Designing a nanobody against ribosomal RNA large subunit methyltransferase H

The surface this nanobody covers combines a hydrophobic patch, built from helices and loops, with polar and charged side chains and exposed backbone. It belongs to ribosomal RNA large subunit methyltransferase H of Caldicellulosiruptor saccharolyticus.

Target: MIKVICVGTIKERYFKEAAEEYKKRLSRWTKIEEIEIKEEDENKYRNVEMLLKKEAEKILKHIKEGQYVVVFDINGTQLSSEEFAELLDRKVSKGEEIVFVIGGSNGLADAIKKRANLLISFSKLTFPHQLFRILVYEQIYRGFTIIKGIKYHK

Starting binder: EVQLVESGGGLVQPGRSLTLSCAASGFISSFNFMGWYRQAPGKQRELVAAIILGVTYYADSVKGRFTISRDNAKNSIYLQMNSLRPEDTALYYCAALNASTIAKEYWGQGTQVTVSS

Modelled complex:
Amino acid sequence: MIKVICVGTIKERYFKEAAEEYKKRLSRWTKIEEIEIKEEDENKYRNVEMLLKKEAEKILKHIKEGQYVVVFDINGTQLSSEEFAELLDRKVSKGEEIVFVIGGSNGLADAIKKRANLLISFSKLTFPHQLFRILVYEQIYRGFTIIKGIKYHK
Amino acid sequence: EVQLVESGGGLVQPGRSLTLSCAASGFISSFNFMGWYRQAPGKQRELVAAIILGVTYYADSVKGRFTISRDNAKNSIYLQMNSLRPEDTALYYCAALNASTIAKEYWGQGTQVTVSS
Repeated sequence: MIKVICVGTIKERYFKEAAEEYKKRLSRWTKIEEIEIKEEDENKYRNVEMLLKKEAEKILKHIKEGQYVVVFDINGTQLSSEEFAELLDRKVSKGEEIVFVIGGSNGLADAIKKRANLLISFSKLTFPHQLFRILVYEQIYRGFTIIKGIKYHK
Repeated sequence: EVQLVESGGGLVQPGRSLTLSCAASGFISSFNFMGWYRQAPGKQRELVAAIILGVTYYADSVKGRFTISRDNAKNSIYLQMNSLRPEDTALYYCAALNASTIAKEYWGQGTQVTVSS
């Protein structure tokens, strides 16, 4: 089972449709749940640390002890698509739960990074958070195509 | 290995247009992300426009003025920049992510765009 916890919403229609299509395709192979956390208003907080702490409280409510938590962070481990597929396969084949956490515009609190079982560096490129979320779904989907032996490369 | 080569930069007057090109030496169809970044002096590099899985993205500052496009036959992407403003002055970079590796990014060398009277 896969849970994806996302801070913020996708505002662009085509990206929203893409995310729904990935969830539909993935649902054929695994149970997938997406949880959207409302992004805190930057103008209501004196500093970003207070904002991130509030977001972290909301995120942690959706994470259970024993769940394997993957956080995307620029300082994390870089994986190939095959290595990422092996991670997915190990968790799915054992019936374990894997939780992906995707931060909002301001990133993630240290508390979330400390909870993570694995920090992954997706890429050194910077992305708006909406865009990054779509790329994460693409990599999860690609991982399953590798697991299932489905030709997906163009 | 993949190489990205930008071209089309230059000096132009405000209100004019430029087209940037980014030619790839590898298979462009294997990239799940291709985009244009820019960096002005003293500023952080920012994403300007991108094509992700056939969907286009534009930064708010360029929406309606810039258009990104892709030509798989020519192994290239383009950035059409209309109604250029002095604040568009920057070094423009082409970047791509290879679909077969989660963390493999490629960068071009950059092409300078200067908008000045």

Numbering is sequential along each chain, with no antibody scheme. All structures here, and all gains, losses and ties, are computational estimates rather than measurements.

Initially, binder Phe33, Tyr37 and Trp107 gather around target Leu125. The second binding loop, CDR2, covers target Tyr14, Phe15 and Leu131, while CDR3 reaches target Ser81 and Phe122. Each candidate mutates the parent, the best binder so far. Mutated residues are always the binder's, and their contact partners the target's.

We begin with proline in place of Ala103, which touches Gln78 and shares a backbone hydrogen bond with Phe122. This variant is predicted to bind slightly better and becomes the parent. Proline lacks an amide hydrogen, loses that bond and only grazes the target, so the benefit may come from stiffening CDR3.

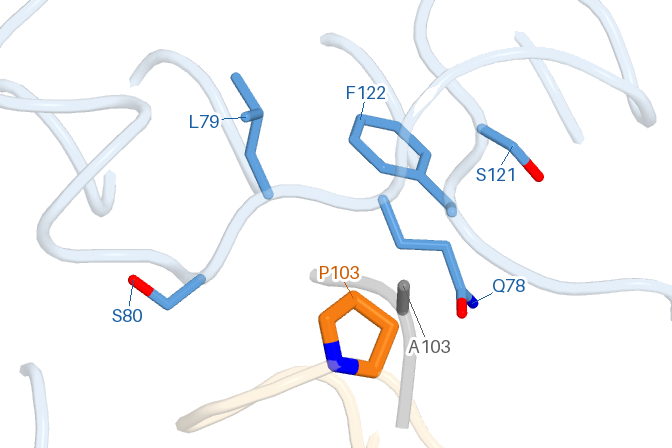
Proline (orange) in place of Ala103 (gray), with target Gln78 and Phe122 among the blue residues. These views use one predicted model apiece and draw its polar contacts as dashes; the text goes by what most predictions agree on, which may be fewer bonds.

Next come leucine in place of Ile52, arginine in place of Thr101 and glycine in place of Glu105. Ile52 touches Leu131 and Leu135, Thr101 bonds to Ser81 through its backbone, and Glu105 lies against Lys124 and Leu125. With these mutations, the binder is expected to bind less tightly. No reliable pose emerges, so the cause stays open.

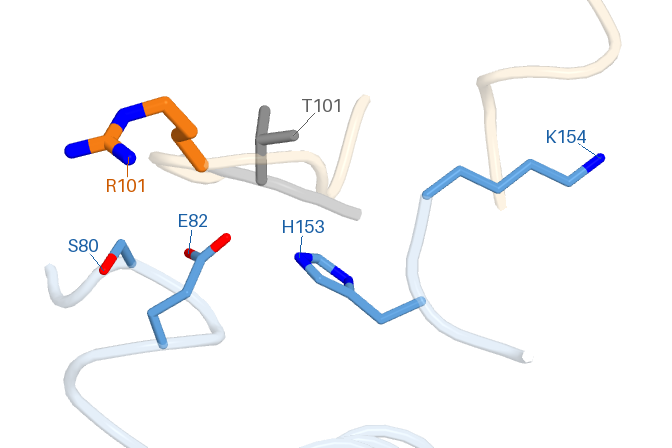
Arginine in place of Thr101, near target Glu82 and His153.

Consider alanine in place of Ser100, whose backbone bonds to Ser81. This yields a binder modelled to grip about as firmly as the parent, which stays. The bond survives, suggesting that the hydroxyl matters little in this parent.

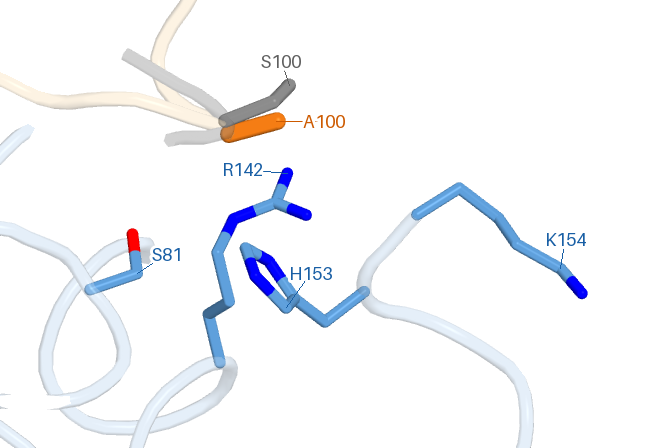
Alanine in place of Ser100, near target Ser81 and Arg142.

Now take lysine in place of Asn32, tryptophan in place of Leu53 and histidine in place of Ser100. Asn32, in CDR1, hydrogen-bonds to Glu138, Leu53 touches Tyr22 and Glu138, and Ser100 bonds to Ser81. Beside its parent, this candidate is predicted to be the weaker binder. Its placement is uncertain, though crowding or repulsion from target Arg142 could contribute.

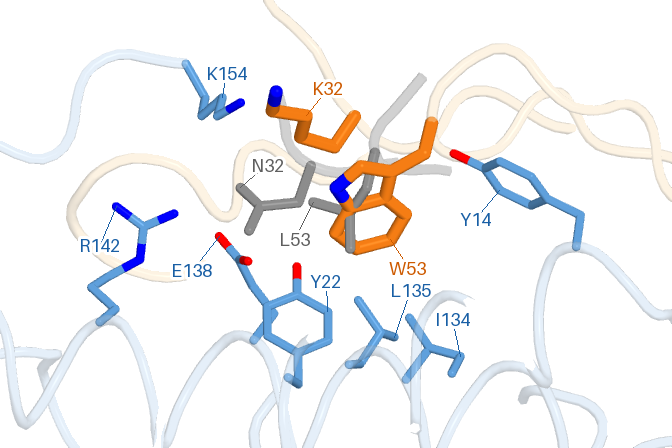
Tryptophan in place of Leu53 and lysine in place of Asn32, near target Glu138 and Arg142.

Another candidate has tyrosine in place of Val55, asparagine in place of Thr101 and glutamate in place of Pro103. Val55 rests on Tyr14 and Phe15, Thr101 bonds to Ser81, and Pro103 grazes Phe122. Its affinity is estimated to be lower than the parent's. There is no dependable pose to explain why.

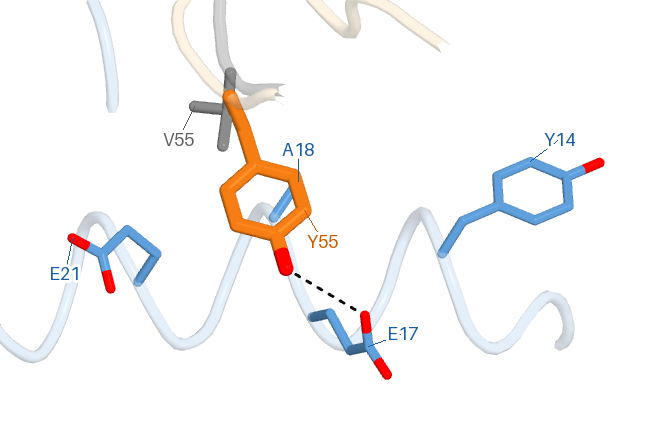
Tyrosine in place of Val55, near target Tyr14 and Ala18, with the old binder overlaid on the new pose.

We turn to tryptophan in place of Ala95, asparagine in place of Leu97 and asparagine in place of Ile102. Leu97 contacts Ser123, while Ala95 and Ile102 brush Leu125 and Ser80 respectively. The variant is predicted to bind far worse and cannot be placed reliably. Adding bulk while removing two hydrophobic side chains may disrupt CDR3.

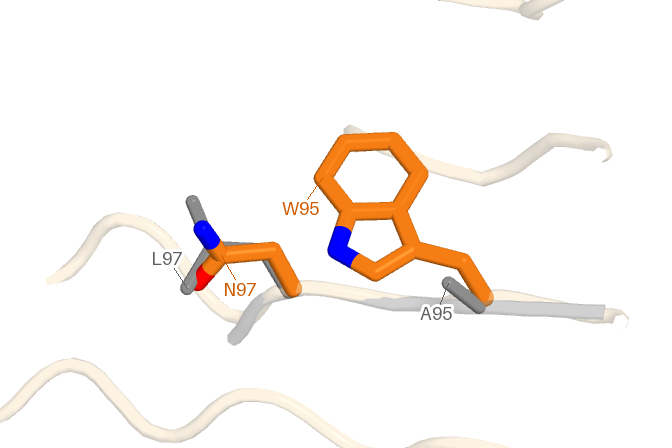
Asparagine in place of Leu97 and tryptophan in place of Ala95, with the old binder overlaid on the new pose and no target residue near enough to draw.

Try isoleucine in place of Leu53, which touches Tyr22 and Glu138. The binder is expected to bind about as tightly, and the parent stays. Isoleucine keeps only Glu138, but gains elsewhere, including binder Phe33 against target Leu131, may compensate.

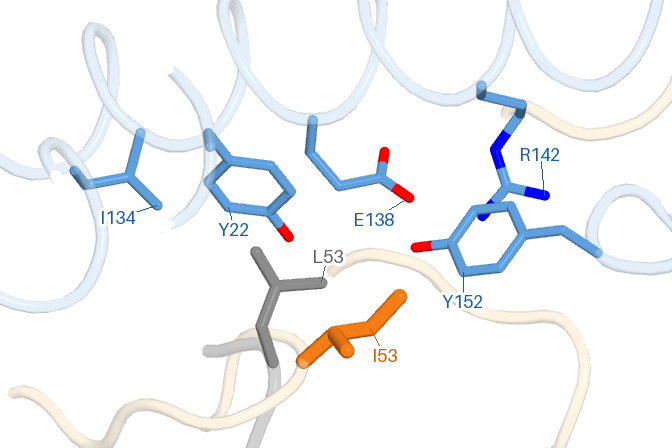
Isoleucine in place of Leu53, near target Tyr22 and Glu138.

Within CDR3, take leucine in place of Ala99, glycine in place of Thr101 and isoleucine in place of Pro103. The first two backbones bond to Ser81, Ala99 also bonds to Gln139, and Pro103 skims the surface. The modelled grip is about as firm as the parent's, so none is kept. Leu99 reaches Leu135 and Ile103 meets Phe122, perhaps offset by binder Phe33 and Tyr37 losing their packing against target Leu125.

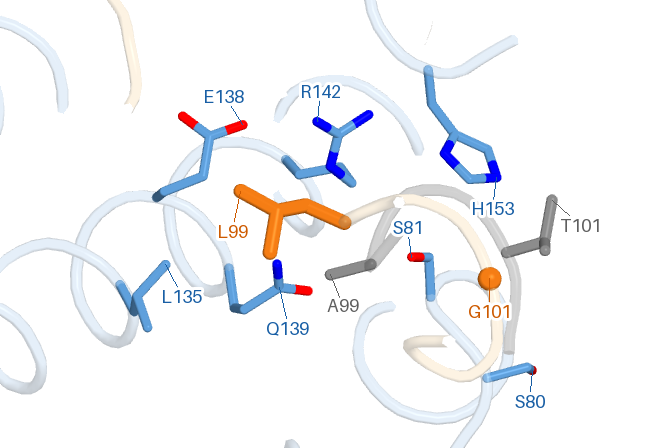
Leucine in place of Ala99 and glycine in place of Thr101, near target Ser81 and Leu135.

Next are aspartate in place of Asn32, leucine in place of Ile52 and arginine in place of Ile102. Asn32 bonds to Glu138, Ile52 touches Leu131 and Leu135, and Ile102 grazes Ser80. This candidate is predicted to be the stronger binder and becomes the parent. Asp32 forms a salt bridge with Arg142, despite nearby Glu138, and Arg102 forms one with Glu83 while bonding to the Gln78 backbone. Leu52 covers Leu131 and Ile134. Charge pairing plausibly helps, although no mutation is isolated.

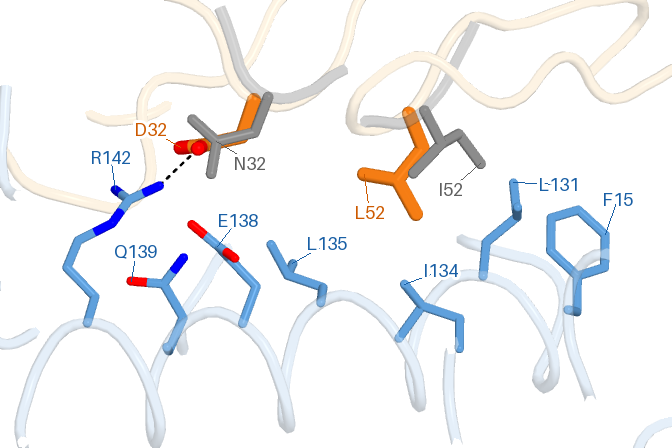
Leucine in place of Ile52 and aspartate in place of Asn32, near target Leu131 and Arg142.

Now consider arginine in place of Thr101, which has no steady contact in this parent. The estimated affinity is probably lower than the parent's. Arg101 pairs with Glu82, but binder Arg102 and Lys104 lose their bonds to the backbone of target Gln78 and Leu79. A new salt bridge may cost more than it brings if its neighbours shift.

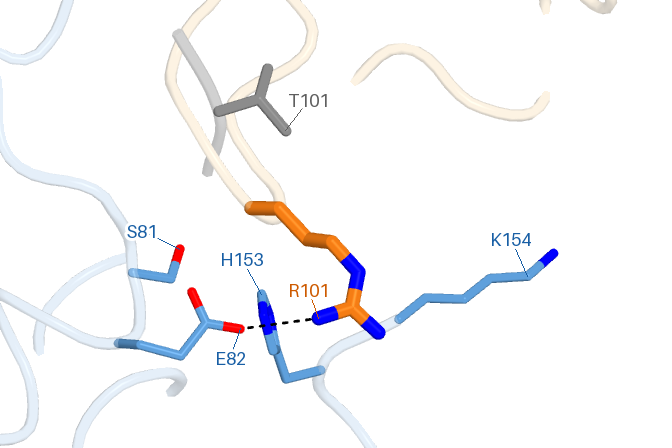
Arginine in place of Thr101, near target Ser81 and Glu82.

Then comes glutamate in place of Asp32, the partner of Arg142. By the prediction, this variant probably binds worse. The salt bridge persists, but the longer side chain presses against Glu138, which may increase repulsion between the acids.

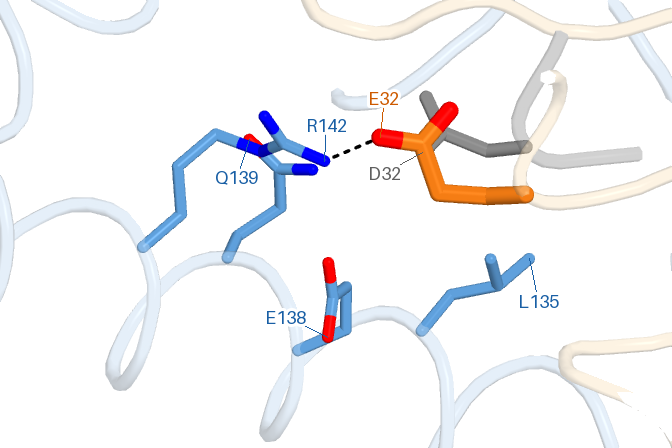
Glutamate in place of Asp32, near target Glu138 and Arg142.

Take glutamine in place of Ser29, histidine in place of Leu53 and threonine in place of Ser100. Ser29 brushes Lys154, Leu53 touches Glu138, and Ser100 now bonds to Ser81 and Arg142. The binder is expected to bind about as tightly, so the parent remains. Gln29 and Thr100 lie against Lys154, and His53 hydrogen-bonds to Glu138 and Arg142, possibly balancing the bonds lost with Ser100.

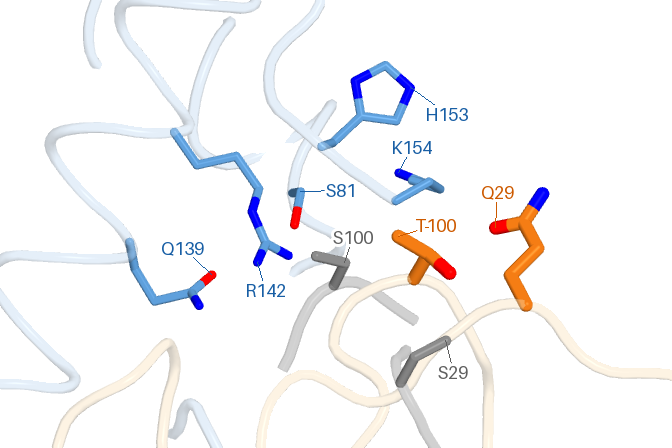
Threonine in place of Ser100 and glutamine in place of Ser29, near target Ser81 and Lys154.

Another candidate carries tyrosine in place of Leu97, serine in place of Ala99 and threonine in place of Ser100. Leu97 touches Ser123 and Leu135, Ala99 touches Gln139, and Ser100 bonds to Ser81 and Arg142. This yields a binder modelled to grip less firmly. Tyr97 and Ser99 add hydrogen bonds, yet binder Arg102 loses target Glu83 and Gln78, which may outweigh them.

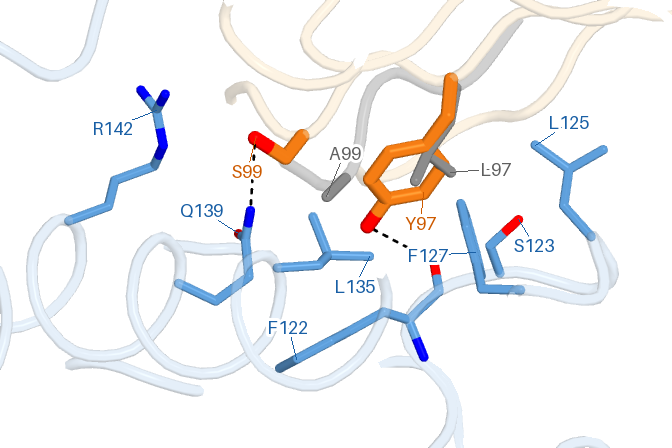
Tyrosine in place of Leu97 and serine in place of Ala99, near target Phe122 and Gln139.

Consider arginine in place of Leu53, isoleucine in place of Thr56 and leucine in place of Ala99. The old residues touch Glu138, Phe15 (lightly) and Gln139 respectively. This candidate is computed to be the stronger binder and becomes the parent. Arg53 forms a salt bridge with Glu138 and a hydrogen bond with Tyr152, despite nearby Arg142. The Ile56 backbone bonds to Tyr14, and Leu99 covers Leu135 and Gln139. Complementary charge and fuller hydrophobic packing may share the credit.

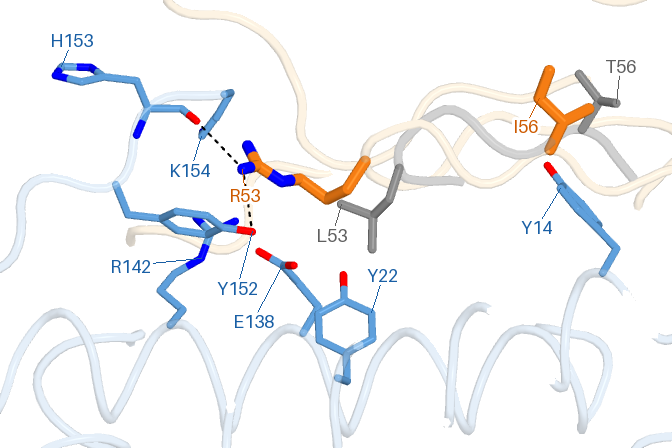
Arginine in place of Leu53 and isoleucine in place of Thr56, near target Tyr14, Glu138 and Tyr152.

Next come isoleucine in place of Leu52, serine in place of Asn98 and isoleucine in place of Pro103. Leu52 covers Leu131, Ile134 and Leu135, Asn98 has no lasting partner, and Pro103 rests on Gln78 and Phe122. Affinity is estimated to be far lower than the parent's. Ile52 keeps the same partners, Ser98 gains none, and Ile103 retains Phe122. These modest changes hardly explain the drop; altered loop shape might.

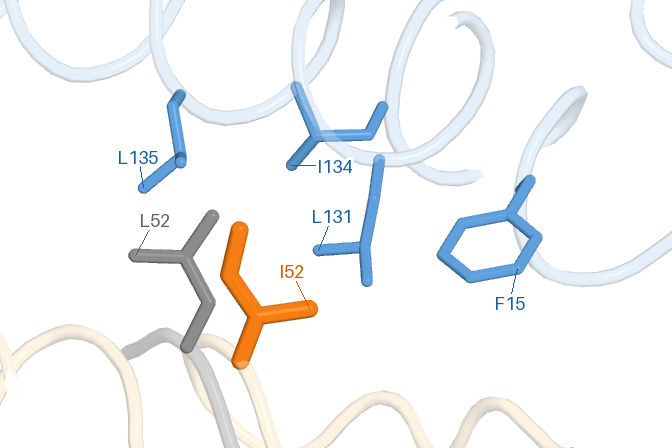
Isoleucine in place of Leu52, near target Leu131, Ile134 and Leu135.

We revisit alanine in place of Ser100, which in this parent hydrogen-bonds to Arg142. The variant is predicted to bind worse. Alanine contacts Ser81 and Lys154 but loses Arg142, and binder Arg102 loses its salt bridge. The mutation was neutral earlier, perhaps because serine then bonded only through its backbone.

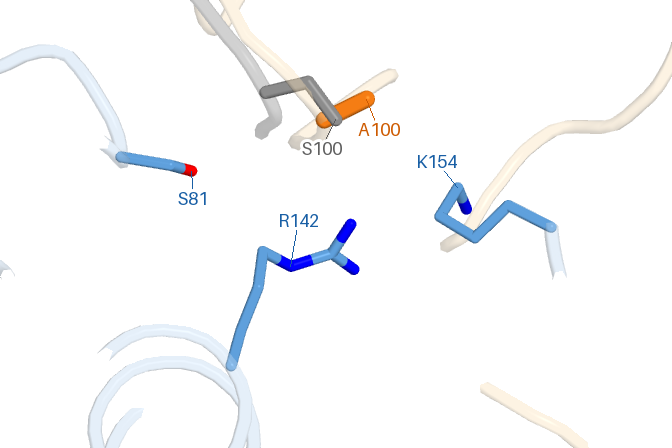
Alanine in place of Ser100, near target Ser81, Arg142 and Lys154.

Now take arginine in place of Ser30, which brushes Lys154 from CDR1. The binder is expected to bind about as tightly, and the parent stays. Arginine finds no steady partner, which likely explains the lack of effect.

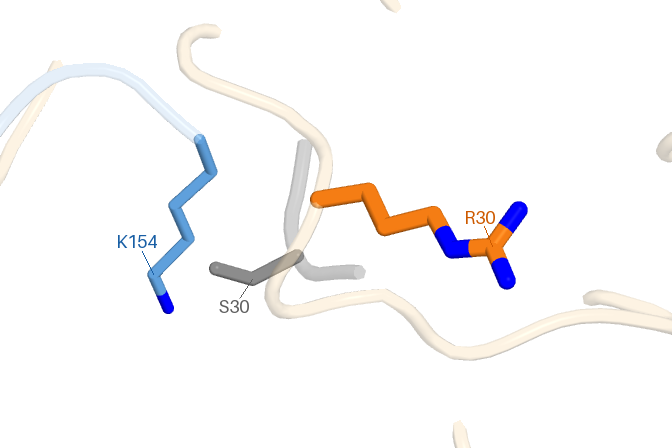
Arginine in place of Ser30, near target Lys154.

The best design therefore carries Asp32, Leu52, Arg53, Ile56, Leu99, Arg102 and Pro103. It is predicted to bind far better than the start, with moderate confidence in the modelled interface.

Final binder: EVQLVESGGGLVQPGRSLTLSCAASGFISSFDFMGWYRQAPGKQRELVAAILRGVIYYADSVKGRFTISRDNAKNSIYLQMNSLRPEDTALYYCAALNLSTRPKEYWGQGTQVTVSS

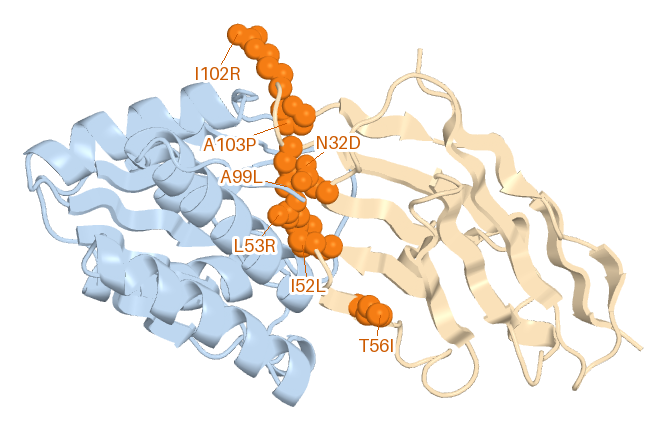
The final complex, with the target pale blue, the binder pale orange and the mutated side chains as orange spheres.

For this target, the predictions favor a hydrophobic core: binder aromatics at 33 and 107 against target Leu125, Val55 and Tyr57 against target Phe15, and leucines at 52 and 99 against the helix bearing target Leu135. Around it they favor matched polar groups: a short acid at 32 and serine at 100 for target Arg142, and arginines at 53 and 102 for target Glu138 and Glu83. Proline suits 103, and is the only retained mutation tested alone.

The predictions argue, tentatively, against lengthening the acid at 32 or placing arginine at 101, and more firmly against the combination that adds bulk at 95 while making 97 and 102 asparagine. Above all, they discourage gaining new CDR3 contacts at the expense of those that binder Arg102 already makes.